# Design review: a minibinder against TsaB

The target is the tRNA threonylcarbamoyladenosine biosynthesis protein TsaB from Paenibacillus.

Target sequence: MEHTVETGKILAMDTSTKTLACAIVEKGQVIQASHSAAERNHALKLIPIVQELLALENIASKDLDGIAVGIGPGSYTGVRVGVTAAKTLAWTLDKPVAAVSSLYALALTGAAQAESVIQDLPEHAKLIVYPMMDARRGQVYTGSFAGGREKLLRLIRHQDELAALEEGLIRQREDEIILFEKIVMQAADQLQAESDVHILFAGETSPQQEAIEAIQAAHADRVHLMPCEIHAGWIGRAGELLLRQGKTTPAHQLEPNYAQLTEAETKLKAREQAASEPS

Starting binder sequence: MKKTYEEFEEAFGGDDKDEKYFFILFPGPRYPYEELKKYFKSPEDLEILNEAIDFINKNPDFKKLFR

Predicted complex (target, then binder):
């Protein structure tokens, strides 16, 4: 079959959150995975975990076909450890590296755990997924992704079908850091504008629980919540698709996504800090 | 297969502690310790080198990953 993508083993890692996530993925299937609480010594913890996953499957590192890594956003020091390990390993092995948005992987993780919500959507509904990582002071790292019921069900029920990633959740907004109250206002506007819109807040939802419950109360059965942690299988699947498409990053050019406040919010916060200059 | 510290420094710049640590872990075991010490001279660099060597010594199967 001349259009069949060749079999390949992908090492996936994400260190953007408190979860140290690693997986080996092949043909869209998770072969092995490890998810554990990360500490500030991510570099010392990450490599033993990678070694263990490879050993369990009797895979030599030279037999990997590529590396997929979550580039954030998230914890600055955490993201950097994973990205640095991935780029150095890929450089050492002369293997390609695929850069995956950690928020995209979080959205996929949340959607995959929300099958009952998606199953019960009206046939022509649009689900808007806001993956969220706590960024303190009422802020989140987030983006937005949208999908229809049928393509979402295909994506989450047939996870080894990598082509479904391109159609299941479509990015609506770039990754950003923003006050969650602004995301709530945006979600409320979307719900008011279209009766067929549902919202899913996925990821580190606990710091924003009160705000989520308020919008749920105002919009009944159209706002959903899925607390979850990134599963590295989605880093691996997204990375495998990128590798098959030749959408790789040269190892030495791989950098974390540091995500910035919107230009307006960045300027506003800079002016407020300068004016108040208490410290 | 074989990566030199000079190639690493040209590719990555050579100023990042985590990049140095991973260089020692990944291609570094192919070098004698005394040769690595020539590149890691400052107190901070020697600390990175010793930490990475300690990890390698505590993980005797580590070299199999990069064969």
């Amino acid at each position: 079959m001349e259009h069949t993508v060749e079999t390949g083993k992908i090492l996936a890692m994400d260190t953007s959150t408190k979860t140290l996530a690693c997986a080996i993925v092949e043909k869209g299937q998770v072969i092995q995975a490890s998810h554990s609480a990360a500490e500030r010594n991510h570099a010392l913890k990450l490599i033993p975990i990678v070694q263990e996953l490879l050993a369990l499957e009797n895979i030599a590192s030279k037999d990997l076909d590529g590396i997929a890594v979550g580039i954030g956003p998230g914890s600055y020091t955490g993201v950097r450890v994973g990205v640095t390990a991935a780029k150095t390993l890929a450089w050492t092995l002369d293997k390609p590296v695929a850069a995956v948005s950690s928020l995209y992987a979080l959205a996929l993780t949340g959607a995959a755990q929300a099958e009952s919500v998606i199953q019960d959507l009206p046939e022509h509904a649009k689900l808007i997924v806001y993956p969220m990582m706590d960024a303190r002071r009422g802020q989140v790292y987030t983006g937005s992704f949208a999908g229809g019921r049928e393509k979402l069900l295909r994506l989450i029920r047939h996870q080894d079908e990598l082509a479904a990633l391109e159609e299941g959740l479509i990015r609506q907004r770039e990754d950003e850091i923003i006050l969650f109250e602004k995301i709530v206002m945006q979600a409320a506007d979307q719900l008011q504008a279209e009766s067929d819109v549902h919202i899913l807040f996925a990821g580190e939802t606990s710091p924003q629980q009160e705000a989520i419950e308020a919008i749920q109360a105002a919009h009944a059965d159209r706002v959903h919540l899925m607390p979850c942690e990134i599963h590295a299988g989605w880093i691996g699947r997204a990375g495998e698709l990128l590798l098959r498409q030749g959408k790789t990053t040269p190892a030495h050019q791989l950098e974390p996504n540091y995500a910035q406040l919107t230009e307006a919010e960045t300027k506003l916060k800079a002016r407020e800090q300068a004016a108040s200059e208490p410290s | 297969m074989k990566k030199t510290y000079e190639e690493f420094e040209e590719a990555f710049g050579g100023d990042d502690k985590d990049e140095k640590y991973f260089f020692i872990l990944f291609p570094g075991p192919r070098y004698p310790y005394e040769e690595l010490k020539k590149y890691f001279k400052s107190p901070e660099d020697l600390e990175i080198l010793n930490e990475a060597i300690d990890f390698i010594n505590k993980n005797p199967d580590f070299k199999k990953l990069f064969r």

All structures and effects on binding here are computed predictions, plausible but unmeasured.

## 1. L65T

The binder's loop residue Leu65 rests against target Gln51 and Leu54 and hydrogen-bonds through its backbone to target Ser61. Benchmarked against the starting design, L65T ranks higher for predicted binding and becomes the incumbent.

Thr65 keeps those contacts, while neighboring Phe66 gains packing against target Ile47, Val50 and Gln51. The smaller, branched threonine may help the loop seat that ring on a largely hydrophobic surface.

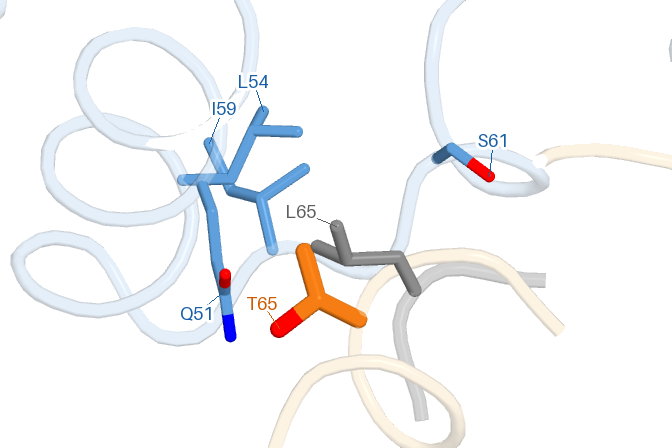
L65T, with the old side chain gray, the new one orange, and target Gln51, Leu54, Ile59 and Ser61 blue. Each close-up shows one of several predicted models, with close polar atoms joined by dashes; a bond that most other predictions lack is treated as absent in the text.

## 2. K3L+R30S+N59S

Binder Lys3, in a loop, lies against target Trp91 and Thr92 and forms a salt bridge with target Asp94. Binder Arg30 (helix 2) and Asn59 (a loop) only graze target Thr92 and Gln51, respectively. The K3L+R30S+N59S variant shows far poorer predicted binding and is dropped.

The complex cannot be modelled with confidence. Removing the salt bridge is a plausible cause, but this trial cannot separate the substitutions.

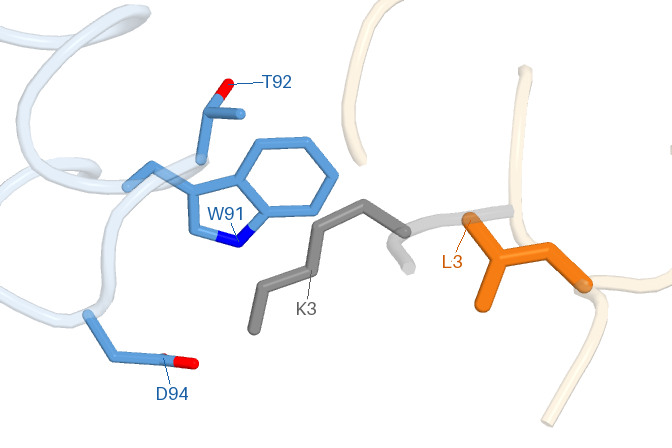
K3L, with the variant laid onto the incumbent's pose, beside target Trp91, Thr92 and Asp94.

## 3. I48V

Ile48, in binder helix 4, makes no consistent contact with the target. I48V is flagged for a large predicted affinity loss, and the incumbent stays.

No reliable pose emerges, and interface contacts do not explain the result. Valine is one carbon smaller, so it may loosen the binder's own packing.

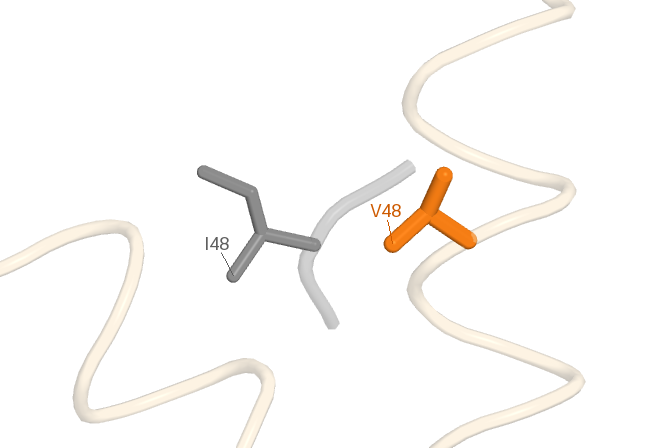
I48V, with the variant laid onto the incumbent's pose and no target residue near enough to draw.

## 4. P27Q

Pro27, in binder helix 2, sits against target Thr92. P27Q is worth a look, because it improves predicted binding. The incumbent is now L65T+P27Q.

Gln27 still meets target Thr92. Binder Ala11 gains contact with target Trp91, and binder Arg67 adds backbone hydrogen bonds to target Ser61 and Lys62, while binder Tyr21 and Phe22 leave target Ala43. Glutamine supplies the backbone NH that proline lacks, which may relax the helix and adjust how the binder sits.

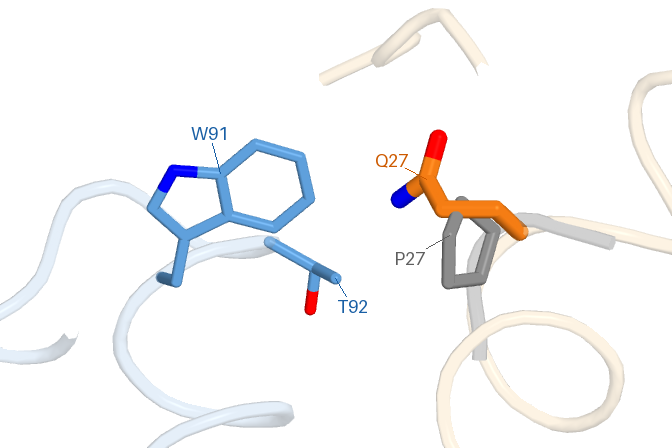
P27Q beside target Trp91 and Thr92.

## 5. K3Y

K3Y puts an aromatic ring in place of the binder lysine that touches target Trp91 and Thr92 and pairs with target Asp94. Against the incumbent, the variant ranks far lower for predicted binding and is set aside.

Tyr3 retains only the contact with target Trp91, and binder Arg67 loses its backbone bond to target Lys62. A neutral ring apparently cannot make up for a positive charge beside the aspartate.

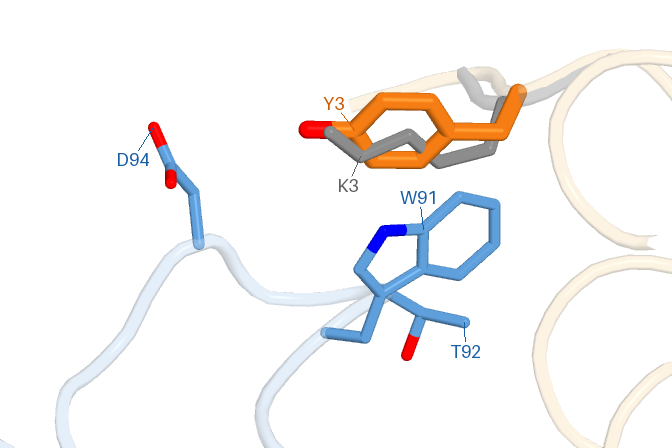
K3Y beside target Trp91, Thr92 and Asp94.

## 6. E19P+F26L+F62Y

In binder helix 2, Glu19 touches target Thr84 and forms a salt bridge with target Lys87, while Phe26 nestles among target Ile47, Thr88, Leu89 and Thr92. The binder's loop residue Phe62 brushes target Ile47 and Gln51. The E19P+F26L+F62Y variant shows much poorer modelled binding and is not kept.

Pro19 loses the salt bridge, Leu26 reaches only target Thr88 and Leu89, and Tyr62 leans on target Gln51. Binder Arg67 also loses its backbone bonds to the target. The missing charge, a helix-straining proline or the smaller side chain at 26 could each contribute.

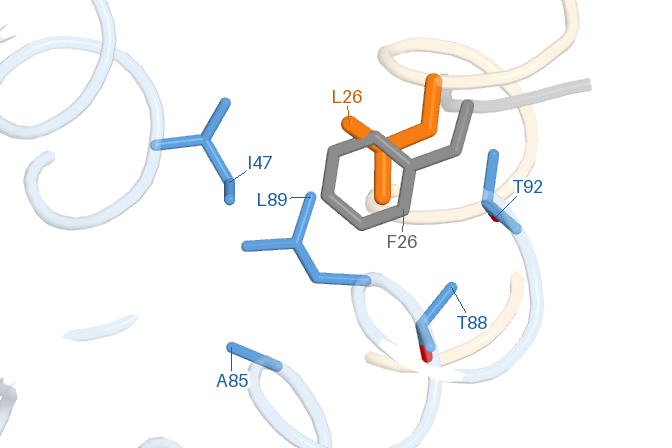
F26L within the combined variant, beside target Ile47, Ala85, Thr88, Leu89 and Thr92.

## 7. K3L

K3L alone replaces binder Lys3, the partner of target Trp91, Thr92 and Asp94, with an aliphatic side chain. The flag on K3L is a large expected affinity loss, so the incumbent stands.

Like tyrosine, leucine holds on only to target Trp91, and binder Phe66 also slips off target Ile47. Both neutral replacements point to a need for lysine's charge and reach. This substitution could be enough to explain trial 2, though that does not clear the others made there.

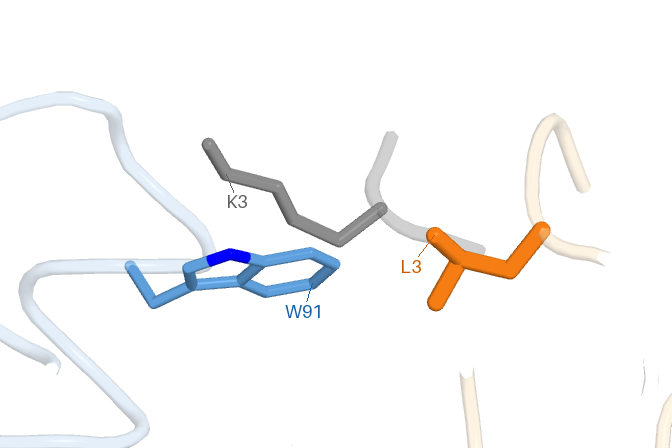
K3L beside target Trp91, with the old binder laid onto the new pose.

## 8. F62V

F62V shrinks a binder loop residue that only skims target Ile47 and Gln51. It is worth noting because it leaves predicted binding about where it was, and the incumbent stays.

Val62 packs against target Ile47, Pro48 and Gln51, but binder Leu25 and Phe55 lose target Ile47, and binder Thr65 loses target Leu54. The gains and losses may simply cancel.

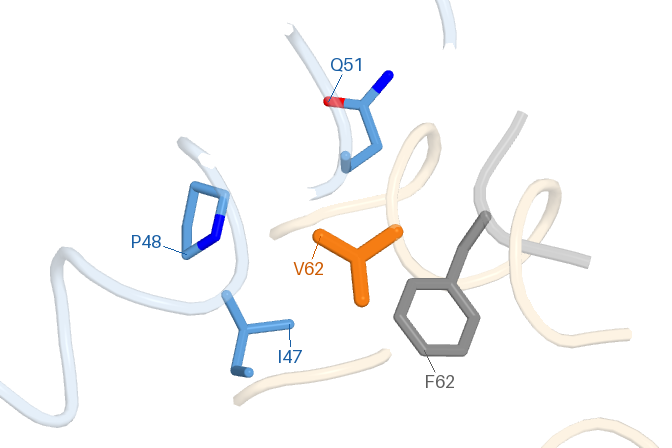
F62V beside target Ile47, Pro48 and Gln51.

## 9. M1E

Met1, at the binder's N-terminus, makes glancing contact with target Thr92 and Asp94. Benchmarked against the incumbent, M1E ranks about equally for predicted binding and is not carried forward.

Glu1 just grazes target Thr92. Elsewhere, binder Pro60 gains a backbone hydrogen bond to target Gln51, and binder Leu25 loses target Ile47. The terminal side chain is probably too peripheral to matter much.

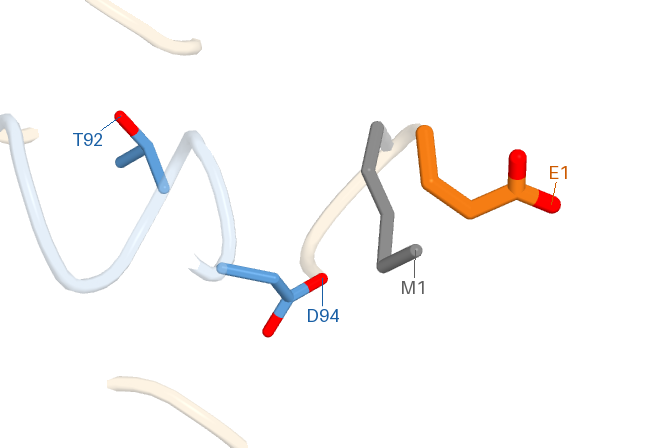
M1E beside target Thr92 and Asp94.

## 10. F23L

Phe23, in binder helix 2, lies against target Trp91. The F23L variant shows poorer predicted binding, so phenylalanine stays.

Leu23 still touches the tryptophan, while binder Leu25 loses target Ile47. A flat aromatic ring probably fits the indole better than a branched side chain does.

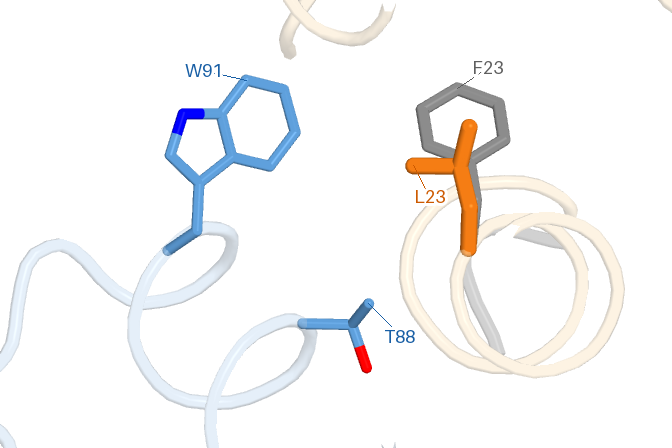
F23L beside target Thr88 and Trp91.

## 11. F22Y+D54E+F62Y

Phe22, in binder helix 2, covers target Ile47, Thr84, Ala85 and Thr88. Binder Asp54 (helix 4) has no persistent target contact, and binder Phe62 lightly touches target Ile47 and Gln51. F22Y+D54E+F62Y is flagged for a predicted affinity gain and joins L65T+P27Q in the incumbent.

The contacts are essentially unchanged and do not explain the gain. The substitutions preserve the rings and the negative charge, and none can be credited individually.

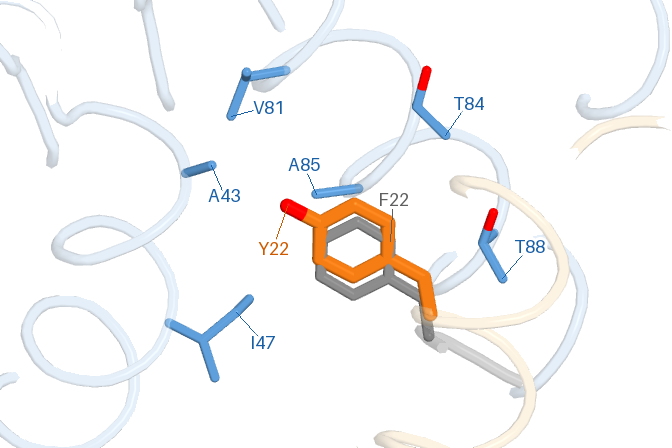
F22Y beside target Ala43, Ile47, Val81, Thr84, Ala85 and Thr88.

## 12. Y22I+Q27G+K64R

In binder helix 2, Tyr22 spans target Ile47, Thr84, Ala85 and Thr88, and Gln27 meets target Thr92. The binder's loop residue Lys64 scarcely reaches target Ala60. Y22I+Q27G+K64R is worth a look, because it severely impairs predicted binding. The incumbent is retained.

Ile22 trades target Ile47 and Thr88 for Ala43 and Val81, Gly27 only brushes the target, and Arg64 stays marginal. The salt bridge to target Arg80 passes from binder Asp18 to Glu19. Losing the ring and placing flexible glycine in a helix are both plausible causes.

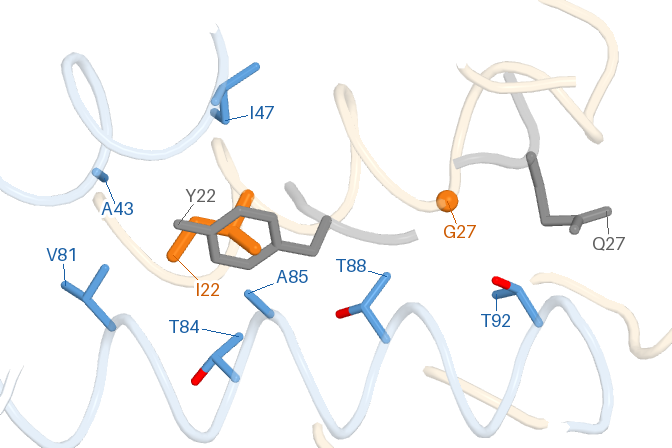
Y22I+Q27G beside target residues including Ala43, Ile47, Val81, Thr88 and Thr92.

## 13. Y22I

Y22I alone removes the binder ring that links target Ile47 with Thr84, Ala85 and Thr88. Compared with the incumbent, it ranks far lower for computed binding and is discarded.

Ile22 keeps those contacts except Ile47. Binder Phe23, Phe26 and Phe55 also lose target Trp91, Thr92 and Ile47, respectively. Phenylalanine and tyrosine both span this site, suggesting that a ring here helps seat the surrounding interface. This substitution may account for much of the loss in trial 12.

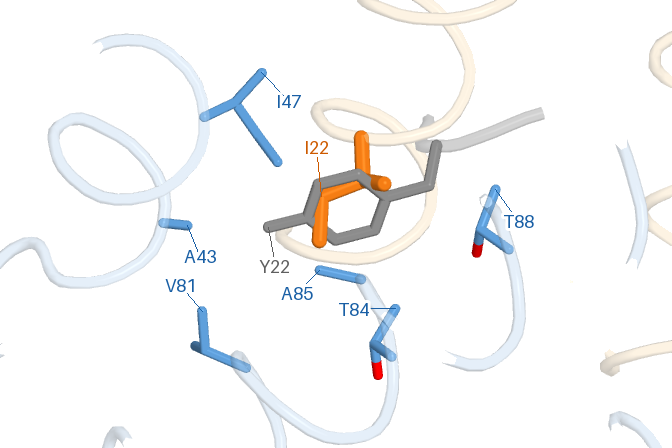
Y22I beside target Ala43, Ile47, Val81, Thr84, Ala85 and Thr88.

## 14. F26L

F26L alone changes the binder helix 2 residue lodged among target Ile47, Thr88, Leu89 and Thr92. The variant shows far poorer predicted binding, and the incumbent stays.

Leu26 keeps its other partners but falls short of target Ile47, as in trial 6. Binder Phe55 also loses that isoleucine, and binder Phe12 loses target His252. Hydrophobicity alone seems insufficient here without the ring's reach.

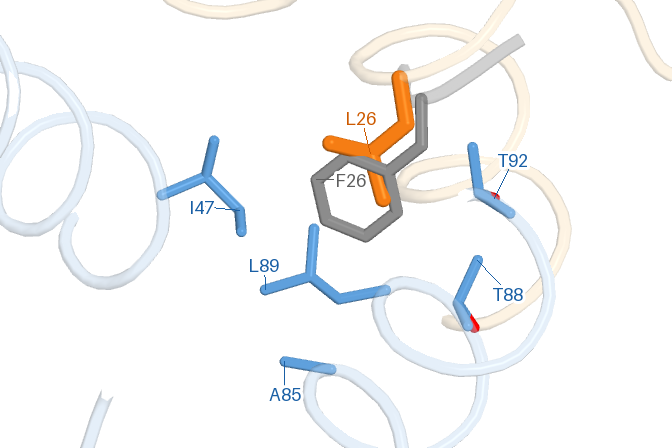
F26L beside target Ile47, Ala85, Thr88, Leu89 and Thr92.

## The resulting design

The best design is L65T+P27Q+F22Y+D54E+F62Y, from trial 11. It ranks far above the start for predicted binding, and its interface is modelled with confidence.

Final binder sequence: MKKTYEEFEEAFGGDDKDEKYYFILFQGPRYPYEELKKYFKSPEDLEILNEAIEFINKNPDYKKTFR

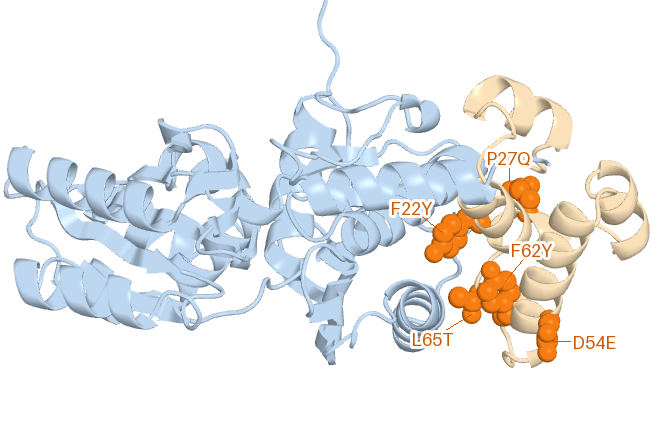
The final complex, with the target pale blue, the binder pale orange and side chains that differ from the start as orange spheres.

## What TsaB wants from a binder

The predictions favor an aromatic face on binder helix 2. Tyrosine or phenylalanine at 22 and phenylalanine at 26 bridge target Ile47 and the helical surface around Thr88, while binder Phe23 joins Phe8 and Phe12 around target Trp91.

Complementary charges border this patch. Binder Lys3 opposite target Asp94 is the best supported. Binder Asp16 and Asp18 pair with target Arg80, and binder Glu19 with target Lys87, though none of these is tested alone.

The predictions also favor glutamine over proline at binder position 27, and threonine over leucine at 65, where the binder's tail makes backbone bonds to target Ser61 and Lys62. Binder positions 1 and 62 appear tolerant. The changes to avoid are neutral replacements for Lys3, aliphatic replacements for the rings at 22, 23 and 26, and trimming binder Ile48, even though it lies outside the interface.